# Designing a nanobody against a cyclophilin-like protein

The target is a cyclophilin-like domain-containing protein from Actinomycetes.

Target sequence, possibly a single domain: MNIRLTLNGHHVAATLNDSPTARDFAAQLPLTLSLRDFNQAEKIADLPRKLSTSGAPEGADQEVGDLAYYAPWNQLATYYRDAPYAVGLVPLGHMADGGAEQLATADEITIEAAP

Starting nanobody, numbered sequentially along the chain: EVQLVESGGGLVQAGGSLRLFCAASGFTSRIYIAAWLRQAPGKRREWVAMISSDGKTAYADSVKDRFTISRDNAKNTVSLQMNSLKPEDTAIYFCAADDDEGDYYISDFGHWGQGTQVTVSS

Predicted complex (target, then binder):
Amino acid sequence: MNIRLTLNGHHVAATLNDSPTARDFAAQLPLTLSLRDFNQAEKIADLPRKLSTSGAPEGADQEVGDLAYYAPWNQLATYYRDAPYAVGLVPLGHMADGGAEQLATADEITIEAAP
Amino acid sequence: EVQLVESGGGLVQAGGSLRLFCAASGFTSRIYIAAWLRQAPGKRREWVAMISSDGKTAYADSVKDRFTISRDNAKNTVSLQMNSLKPEDTAIYFCAADDDEGDYYISDFGHWGQGTQVTVSS
Repeated sequence: MNIRLTLNGHHVAATLNDSPTARDFAAQLPLTLSLRDFNQAEKIADLPRKLSTSGAPEGADQEVGDLAYYAPWNQLATYYRDAPYAVGLVPLGHMADGGAEQLATADEITIEAAP
Repeated sequence: EVQLVESGGGLVQAGGSLRLFCAASGFTSRIYIAAWLRQAPGKRREWVAMISSDGKTAYADSVKDRFTISRDNAKNTVSLQMNSLKPEDTAIYFCAADDDEGDYYISDFGHWGQGTQVTVSS
């Protein structure tokens, strides 16, 4: 599923995977969320409701540009650097080239279905 | 020297209940956050439940409404009440905890128990 992010006033294309968790995330769109920096590698945002983790792996490791759901805290995690394996982390998708650079300095993200 | 010790595991028939306990000692401050995890044979470890210092709880979908995490700050213990047990719940159950307010991922918690076996027979 194609989505559009807005970071620092810039539009960034991204794709969600075909998982039940990603579909549940898409059902909440559009969202505007405040971002917090974590570990100089990711931005995290609180989600308004818990997502289904049906069929999700026990955890994941993420790379630059990845979008993930951290189930224990019910948070969107978005990565501008590689991150090690974390239990409870569920892959959602990936943003297009240039998105990670915008993410690194962003304090807010708007997420919507792509036209 | 921080130690986490799990107890309460055992063999139980499907539909039954068990209560696990995690006793913590040696913390210089009280537990900030605690979690239960489990690992079935041949599978990776998965999170089960989490509880914060203010009592906020979270549960994996597979155990929601059947398991209840709780904590007793006076005794420095964390418990997991497991009801309506299924054969799929068979695993080694681990307690993990941290007294560092900055830790976010359960995988980064500083202290882990050795685990207690739970076996659910059909």

Every structure and binding outcome described here comes from computation rather than experiment.

## Design 1: I33E

Ile33, in the binder's CDR1, rests against the target's Trp73. Relative to the baseline, which is the starting nanobody, I33E is predicted to weaken the association. No reliable pose emerges, but a carboxylate is probably costly to bury against an indole ring.

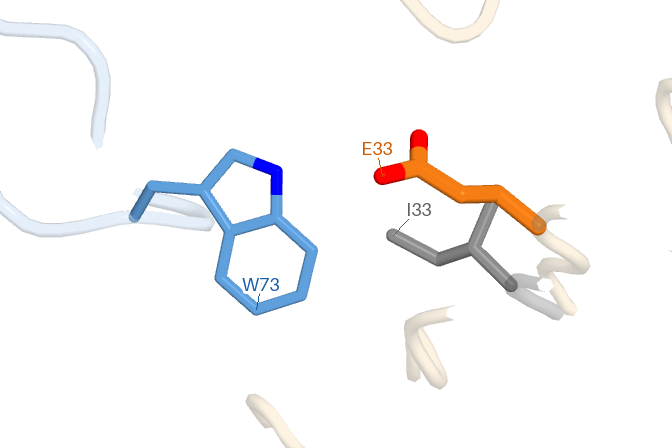
I33E beside target Trp73, with the old side chain in gray, the new one in orange and the target in blue. The close-ups each come from a single predicted structure, whose polar contacts are dashed; the discussion ignores those that don't recur across predictions.

## Design 2: M50Y/Y104I/Y105V

Met50 in CDR2 touches target Pro72 and Trp73. In CDR3, Tyr104 lies against target Phe38, Ile44, Trp73 and Gln75, while Tyr105 contacts target Phe38, Tyr70 and Ala86 and hydrogen-bonds to Glu42 and Tyr79.

For this variant, predicted affinity declines sharply. Its placement is uncertain. Removing both CDR3 rings may leave gaps, though no single mutation can be blamed.

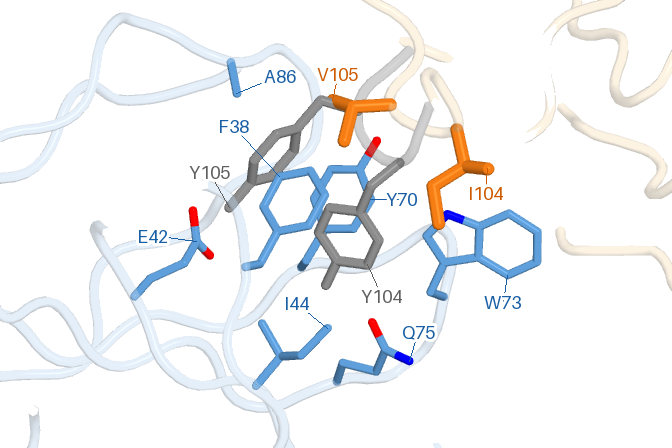
Y105V and Y104I, laid onto the baseline pose, near target Phe38, Glu42, Tyr70 and Trp73.

## Design 3: M50Y/A58I

Binder Met50 and Ala58, both in CDR2, meet the target's helical Pro72, and Met50 also reaches its Trp73. The affinity prediction for M50Y/A58I is down by a wide margin. The new contacts cannot be assigned, but enlarging both side chains plausibly crowds the helix.

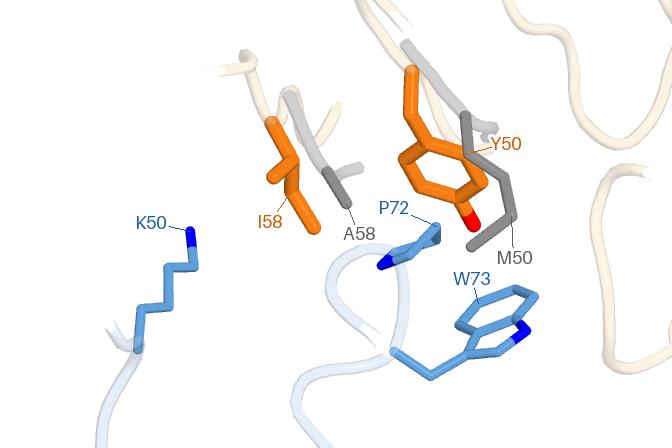
A58I and M50Y with target Lys50, Pro72 and Trp73.

## Design 4: M50K

Here binder Met50, against target Pro72 and Trp73, changes alone. Per the model, M50K probably lowers affinity greatly, and no dependable complex results. Lysine is long and flexible like methionine, so the likely problem is its charge beside two nonpolar rings.

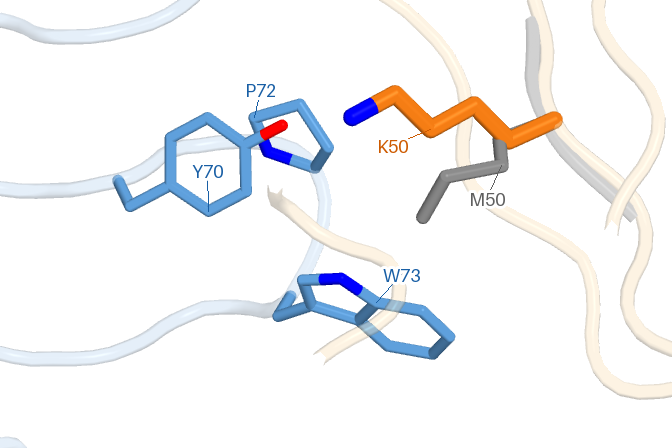
M50K, laid onto the baseline pose, with target Tyr70, Pro72 and Trp73.

## Design 5: Y105F

This mutation removes only the hydroxyl of binder Tyr105, which hydrogen-bonds to target Glu42 and Tyr79. The Y105F variant loses predicted affinity. Although its pose is unresolved, the result suggests that this site needs a polar partner as well as packing.

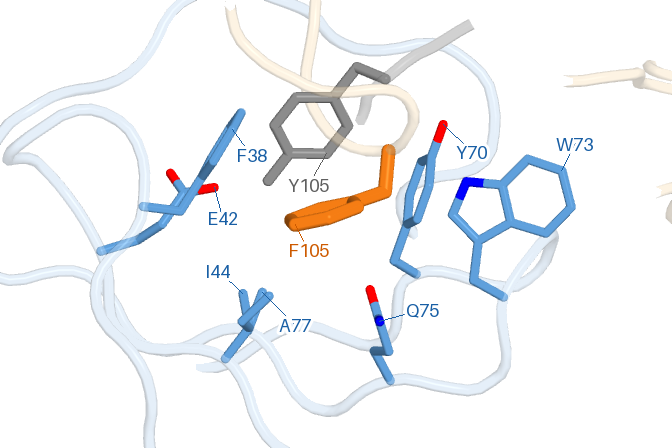
Y105F among target residues including Phe38, Glu42 and Tyr70.

## Design 6: I106M/S107F

In CDR3, Ile106 touches target Pro72 and Val87 and makes a backbone hydrogen bond to Tyr70. Binder Ser107 hydrogen-bonds to the backbone of that same Val87.

Relative to the baseline, I106M/S107F weakens the modelled association, and the geometry is uncertain. Phenylalanine cannot replace a side-chain hydrogen bond, and methionine may fit less snugly, so either could be responsible.

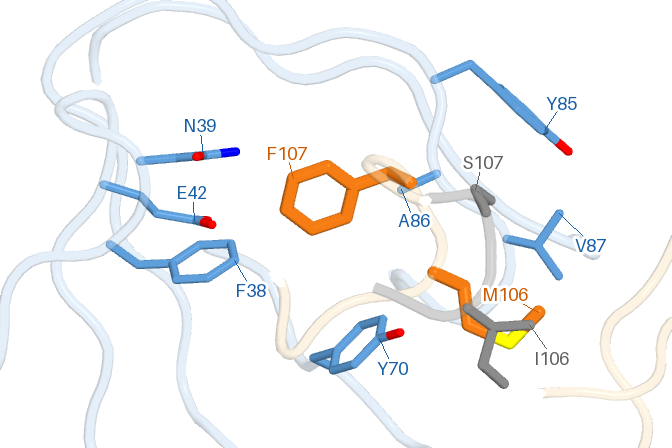
I106M and S107F near target Tyr70, Tyr85, Ala86 and Val87.

## Design 7: R30I/Y105R/S107D

Arg30 in CDR1 has no lasting contact with the target. Binder Tyr105 hydrogen-bonds to target Glu42 and Tyr79, and binder Ser107 to the target's Val87 backbone. For this variant, computed affinity holds roughly steady, and the baseline is unchanged.

Arg105 forms a salt bridge with target Glu42 and lies along Phe38 and Tyr70, while Asp107 keeps the bond to target Val87. Elsewhere, binder Tyr59 loses its backbone bond to target Lys50, and binder Glu46 sits near the like-charged target Glu58. Gains and losses may cancel.

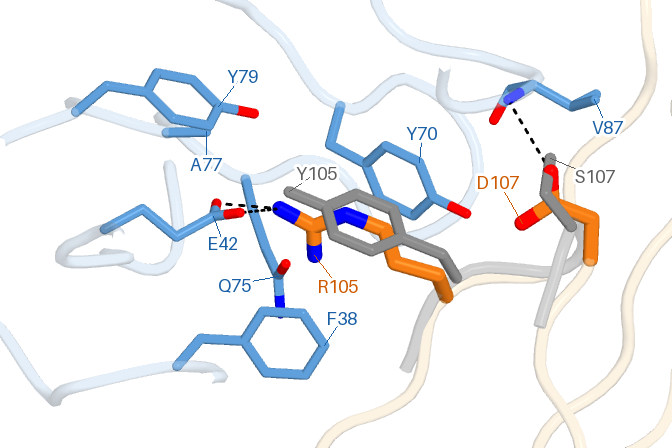
Y105R and S107D with target Phe38, Glu42, Tyr70 and Val87.

## Design 8: Y105E

Glutamate now replaces binder Tyr105, whose ring sits among target Phe38, Glu42, Tyr70 and Ala86. Predicted affinity goes steeply down. There is no trustworthy pose, but repulsion from target Glu42 is a reasonable explanation, probably compounded by the loss of the ring.

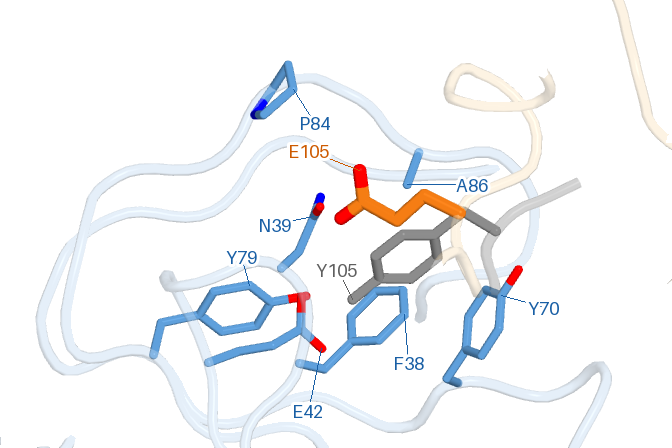
Y105E near target Phe38, Glu42, Tyr70 and Tyr79.

## Design 9: Y104N/Y105F/S107M

All three CDR3 residues make hydrogen bonds: Tyr104 to target Trp73 and Gln75, Tyr105 to target Glu42 and Tyr79, and Ser107 to target Val87. Per the model, the combination probably lowers affinity. The binder cannot be placed with confidence. Y105F is already unfavorable alone, so this says little about the other mutations.

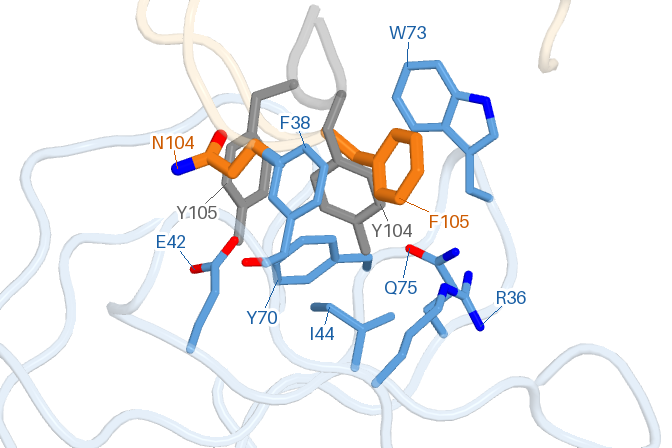
Y105F and Y104N with target Phe38, Glu42, Trp73 and Gln75.

## Design 10: I33T/Y104L/S107D

Binder Ile33 touches target Trp73, and Ser107 bonds to the target's Val87 backbone. Binder Tyr104 covers target Phe38, Ile44, Trp73 and Gln75. The I33T/Y104L/S107D variant gains predicted affinity and becomes the baseline.

Thr33 still touches target Trp73, and Asp107 adds packing against target Val87 while keeping the hydrogen bond. Leu104 retains only the backbone bond to target Trp73, but binder Asp103 now settles against target Phe38 and Ile44. The smaller leucine may make room for its neighbor, although the gain belongs to the three mutations together.

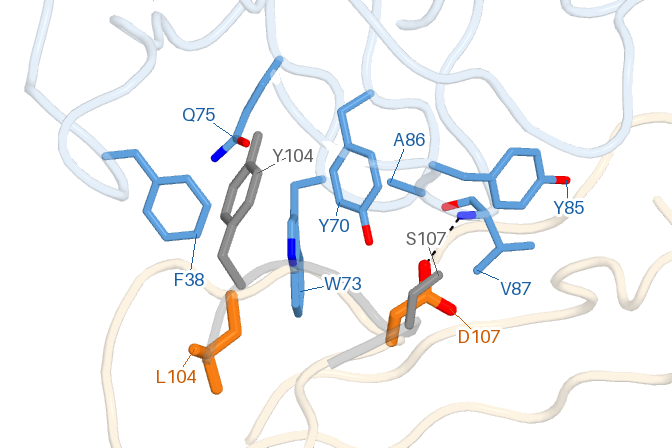
Y104L and S107D near target Phe38, Trp73, Gln75 and Val87.

## Design 11: M50F/D103Y/Y105I

In CDR3, Asp103 touches target Phe38 and Ile44 and forms a salt bridge with Arg36. Binder Met50 still meets target Pro72 and Trp73, and binder Tyr105 still bonds to target Glu42 and Tyr79.

Relative to the baseline, these mutations are predicted to weaken the association greatly. No clear binding mode emerges. Losing polar partners for both target Arg36 and Glu42 is a plausible cause, and Phe50 may add crowding.

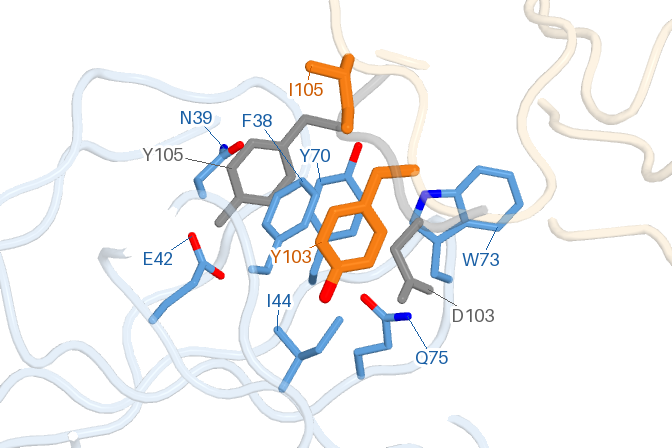
D103Y and Y105I, laid onto the baseline pose, near target Phe38, Glu42, Ile44 and Tyr70.

## Design 12: F109V

Phe109, in CDR3, leans on target Trp73. For the F109V variant, modelled affinity declines.

Val109 makes no steady contact, and the pose shifts. Binder Thr33 leaves target Trp73, binder Lys56 reaches it instead, and framework Arg45 replaces Arg44 against target Glu58. The large ring probably helps hold the nanobody's orientation.

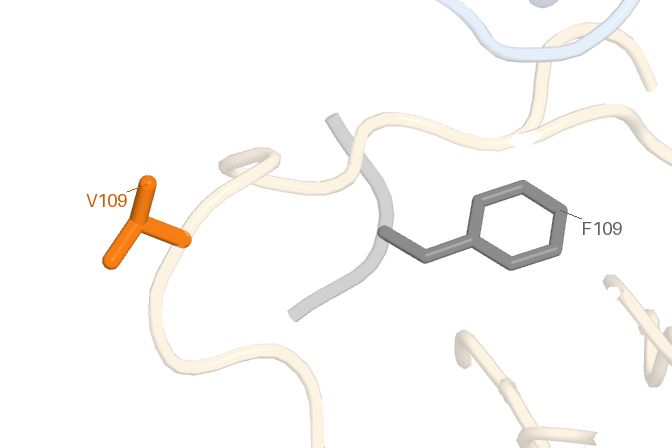
F109V, with the old binder laid onto the new pose and no target residue close enough to draw.

## Design 13: D103Y/Y105S/D108L

Within CDR3, Asp103 pairs with target Arg36, Tyr105 bonds to target Glu42 and Tyr79, and Asp108 only grazes target Asn39. The affinity prediction is far below the baseline, with no reliable structure. The salt bridge cannot survive D103Y, and serine is probably too short to reach tyrosine's partners, but these effects cannot be separated.

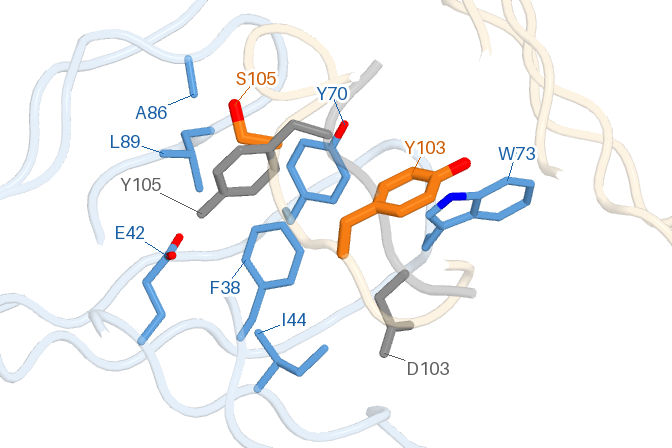
Y105S and D103Y with target Phe38, Glu42, Ile44 and Tyr70.

## Design 14: A58L/F109A

Binder Ala58 lightly brushes target Lys50 and Pro72, while binder Phe109 contacts target Trp73. Per the model, A58L/F109A probably lowers affinity by a large amount. The contacts are unresolved. Trimming Phe109 is already costly in Design 12, and the deeper cut, a poorly fitting Leu58, or both could explain the larger loss.

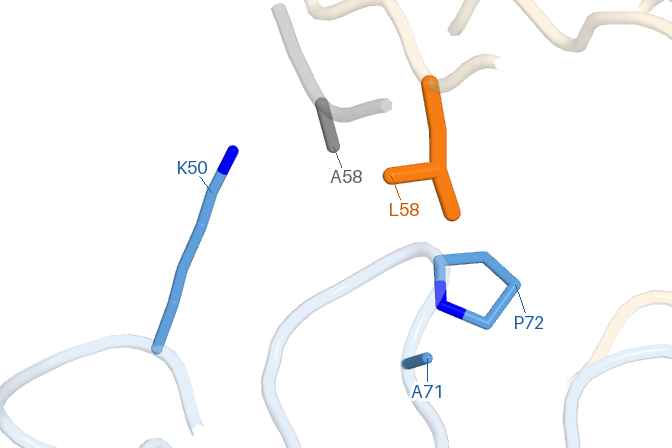
A58L beside target Lys50, Ala71 and Pro72.

## Design 15: T33Y/L104V/D107E

Binder Thr33 and the backbone of Leu104 both engage target Trp73, and binder Asp107 holds target Val87. The T33Y/L104V/D107E variant is predicted to lose affinity.

All of these contacts persist, and Glu107 also reaches target Ala86. Framework Arg44 slips off target Glu58, but the contacts do not clearly explain the decline.

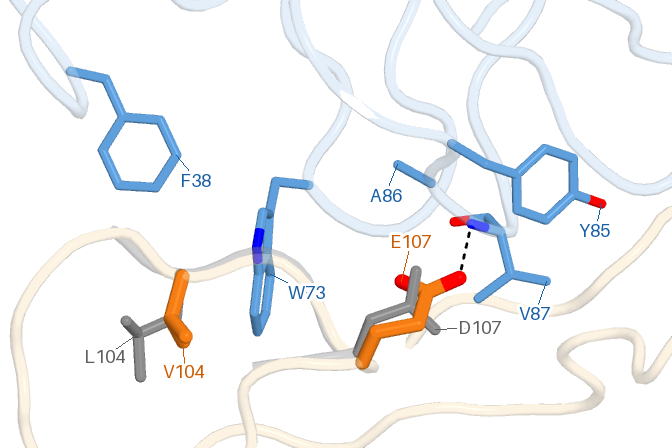
D107E and L104V near target Trp73, Ala86 and Val87.

## Design 16: M50L/Y105V/I106L

Binder Met50 and Ile106 both touch target Pro72. Binder Tyr105 lies against target Phe38, Tyr70 and Ala86 and bonds to Glu42 and Tyr79.

Relative to the baseline, this set greatly weakens the computed association, leaving no convincing pose. Val105 is a reasonable suspect because it offers neither reach nor a polar tip, although the two leucines are not tested separately.

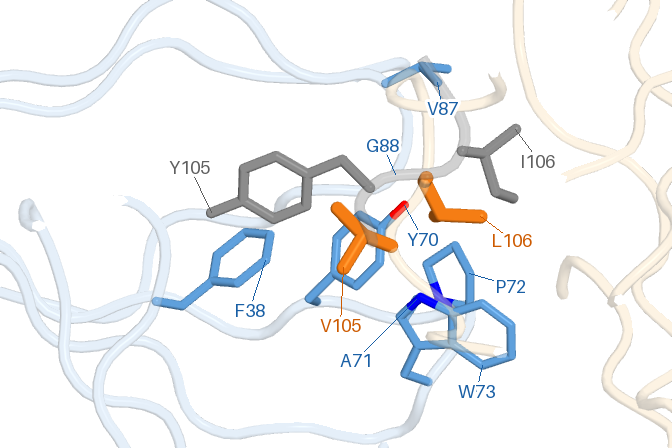
Y105V and I106L, laid onto the baseline pose, with target Phe38, Tyr70, Pro72 and Val87.

## Design 17: Y105R

Binder Tyr105, the hydrogen-bond partner of target Glu42 and Tyr79, changes alone to arginine. For the Y105R variant, predicted affinity improves, and the mutation joins the baseline.

Arg105 keeps the packing against target Phe38 and Tyr70 and forms a salt bridge with Glu42. Binder Ile106 also gains contact with target Trp73. A long side chain with a positive, hydrogen-donating tip appears to suit this site, consistent with the losses for phenylalanine and glutamate. The same mutation is part of the neutral Design 7, so accompanying changes matter.

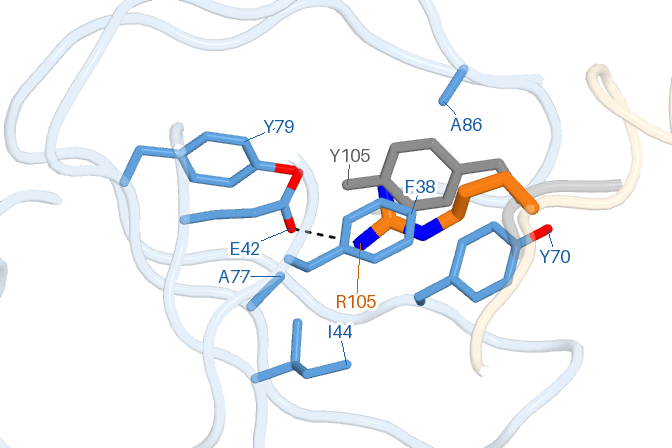
Y105R among target Phe38, Glu42, Tyr70 and Tyr79.

## Design 18: R105Y/I106F

Binder Arg105 pairs with target Glu42, while binder Ile106 touches target Pro72 and Trp73 and bonds through its backbone to Tyr70. The affinity prediction for R105Y/I106F is sharply down.

Tyr105 recovers its earlier hydrogen bonds. Phe106 touches target Pro72 and Val87 but lacks the bond to Tyr70, and binder Asp107 loses its bond to target Val87. Undoing Y105R presumably explains part of the drop, and the bulky Phe106 may add to it by displacing the loop.

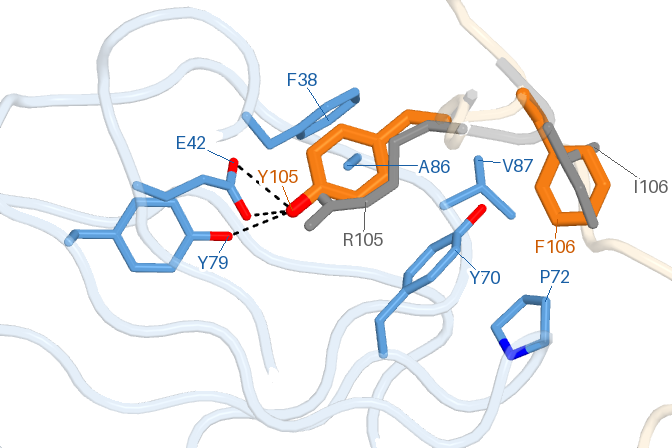
R105Y and I106F with target Glu42, Tyr70, Pro72 and Val87.

## Design 19: M50L/A58N

In the baseline's CDR2, Met50 touches target Trp73, and Ala58 only just reaches target Lys50 and Pro72. Per the model, M50L/A58N probably boosts affinity, and both mutations are kept.

Leu50 stays against target Trp73. Asn58 hydrogen-bonds to target Lys50 and to the backbone of Ala71 and Pro72. Binder Asp103 gains a bond to target Gln75, although binder Ile106 and Phe109 lose contact with target Trp73. The asparagine's bonds are an attractive explanation, since isoleucine and leucine side chains cannot make them, but neither mutation is tested alone.

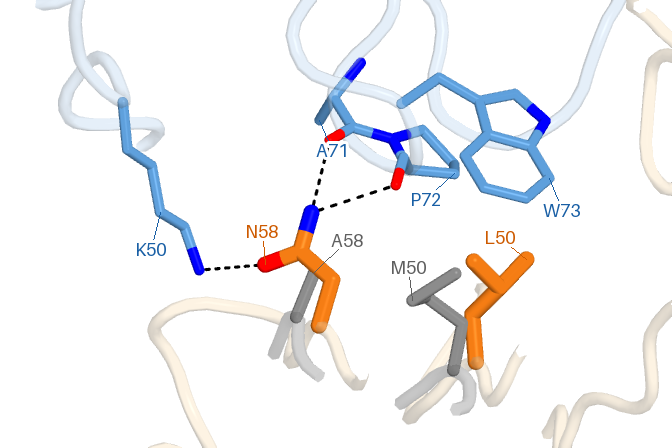
A58N and M50L beside target Lys50, Ala71, Pro72 and Trp73.

## What this target wants from a binder

The best overall is Design 19, which carries I33T/M50L/A58N/Y104L/Y105R/S107D. It is predicted to bind far better than the starting nanobody, and its modelled interface is moderately confident.

Final sequence: EVQLVESGGGLVQAGGSLRLFCAASGFTSRIYTAAWLRQAPGKRREWVALISSDGKTNYADSVKDRFTISRDNAKNTVSLQMNSLKPEDTAIYFCAADDDEGDLRIDDFGHWGQGTQVTVSS

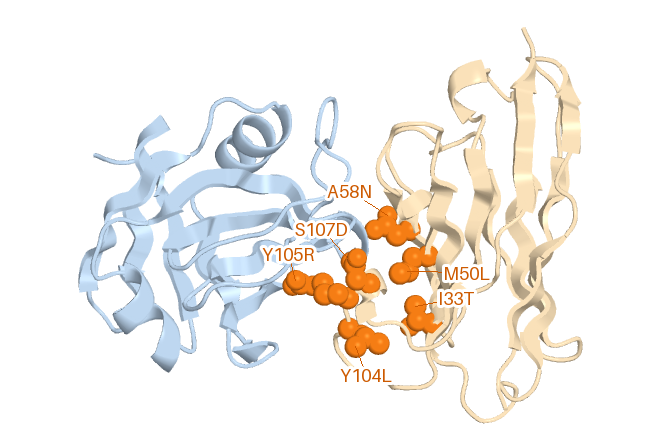
The whole final complex, with the target in pale blue, the binder in pale orange and the side chains that differ from the start as orange spheres.

The predictions favor an interface carried by CDR3 positions 103 to 107. The clearest preference is at 105, for a long side chain that lies along target Phe38 and Tyr70 and offers a hydrogen-bond donor to Glu42. Arginine does best, followed by tyrosine. Binder positions 104 and 106 make backbone bonds to target Trp73 and Tyr70, with leucine and isoleucine in the best design. Aspartates at 103 and 107 engage target Arg36 and the Val87 backbone, respectively.

Around target Pro72 and Trp73, the predictions favor uncharged side chains of modest size: threonine at binder position 33, leucine or methionine at 50, and a hydrogen-bonding asparagine at 58. These choices, like those at 103, 104, 106 and 107, rest mainly on combined mutations. Framework Leu37, Arg44, Glu46, Trp47 and Asp61 complete the interface but are never varied.

The predictions disfavor glutamate at binder position 33, lysine at 50, and acidic, short or purely nonpolar residues at 105. Shrinking Phe109 is also costly where tested, even though it has no steady contact in the final complex. Aromatic rings at 50, 103 or 106 and bulky nonpolar residues at 58 appear only in combinations with much lower predicted affinity, so they are best treated with caution.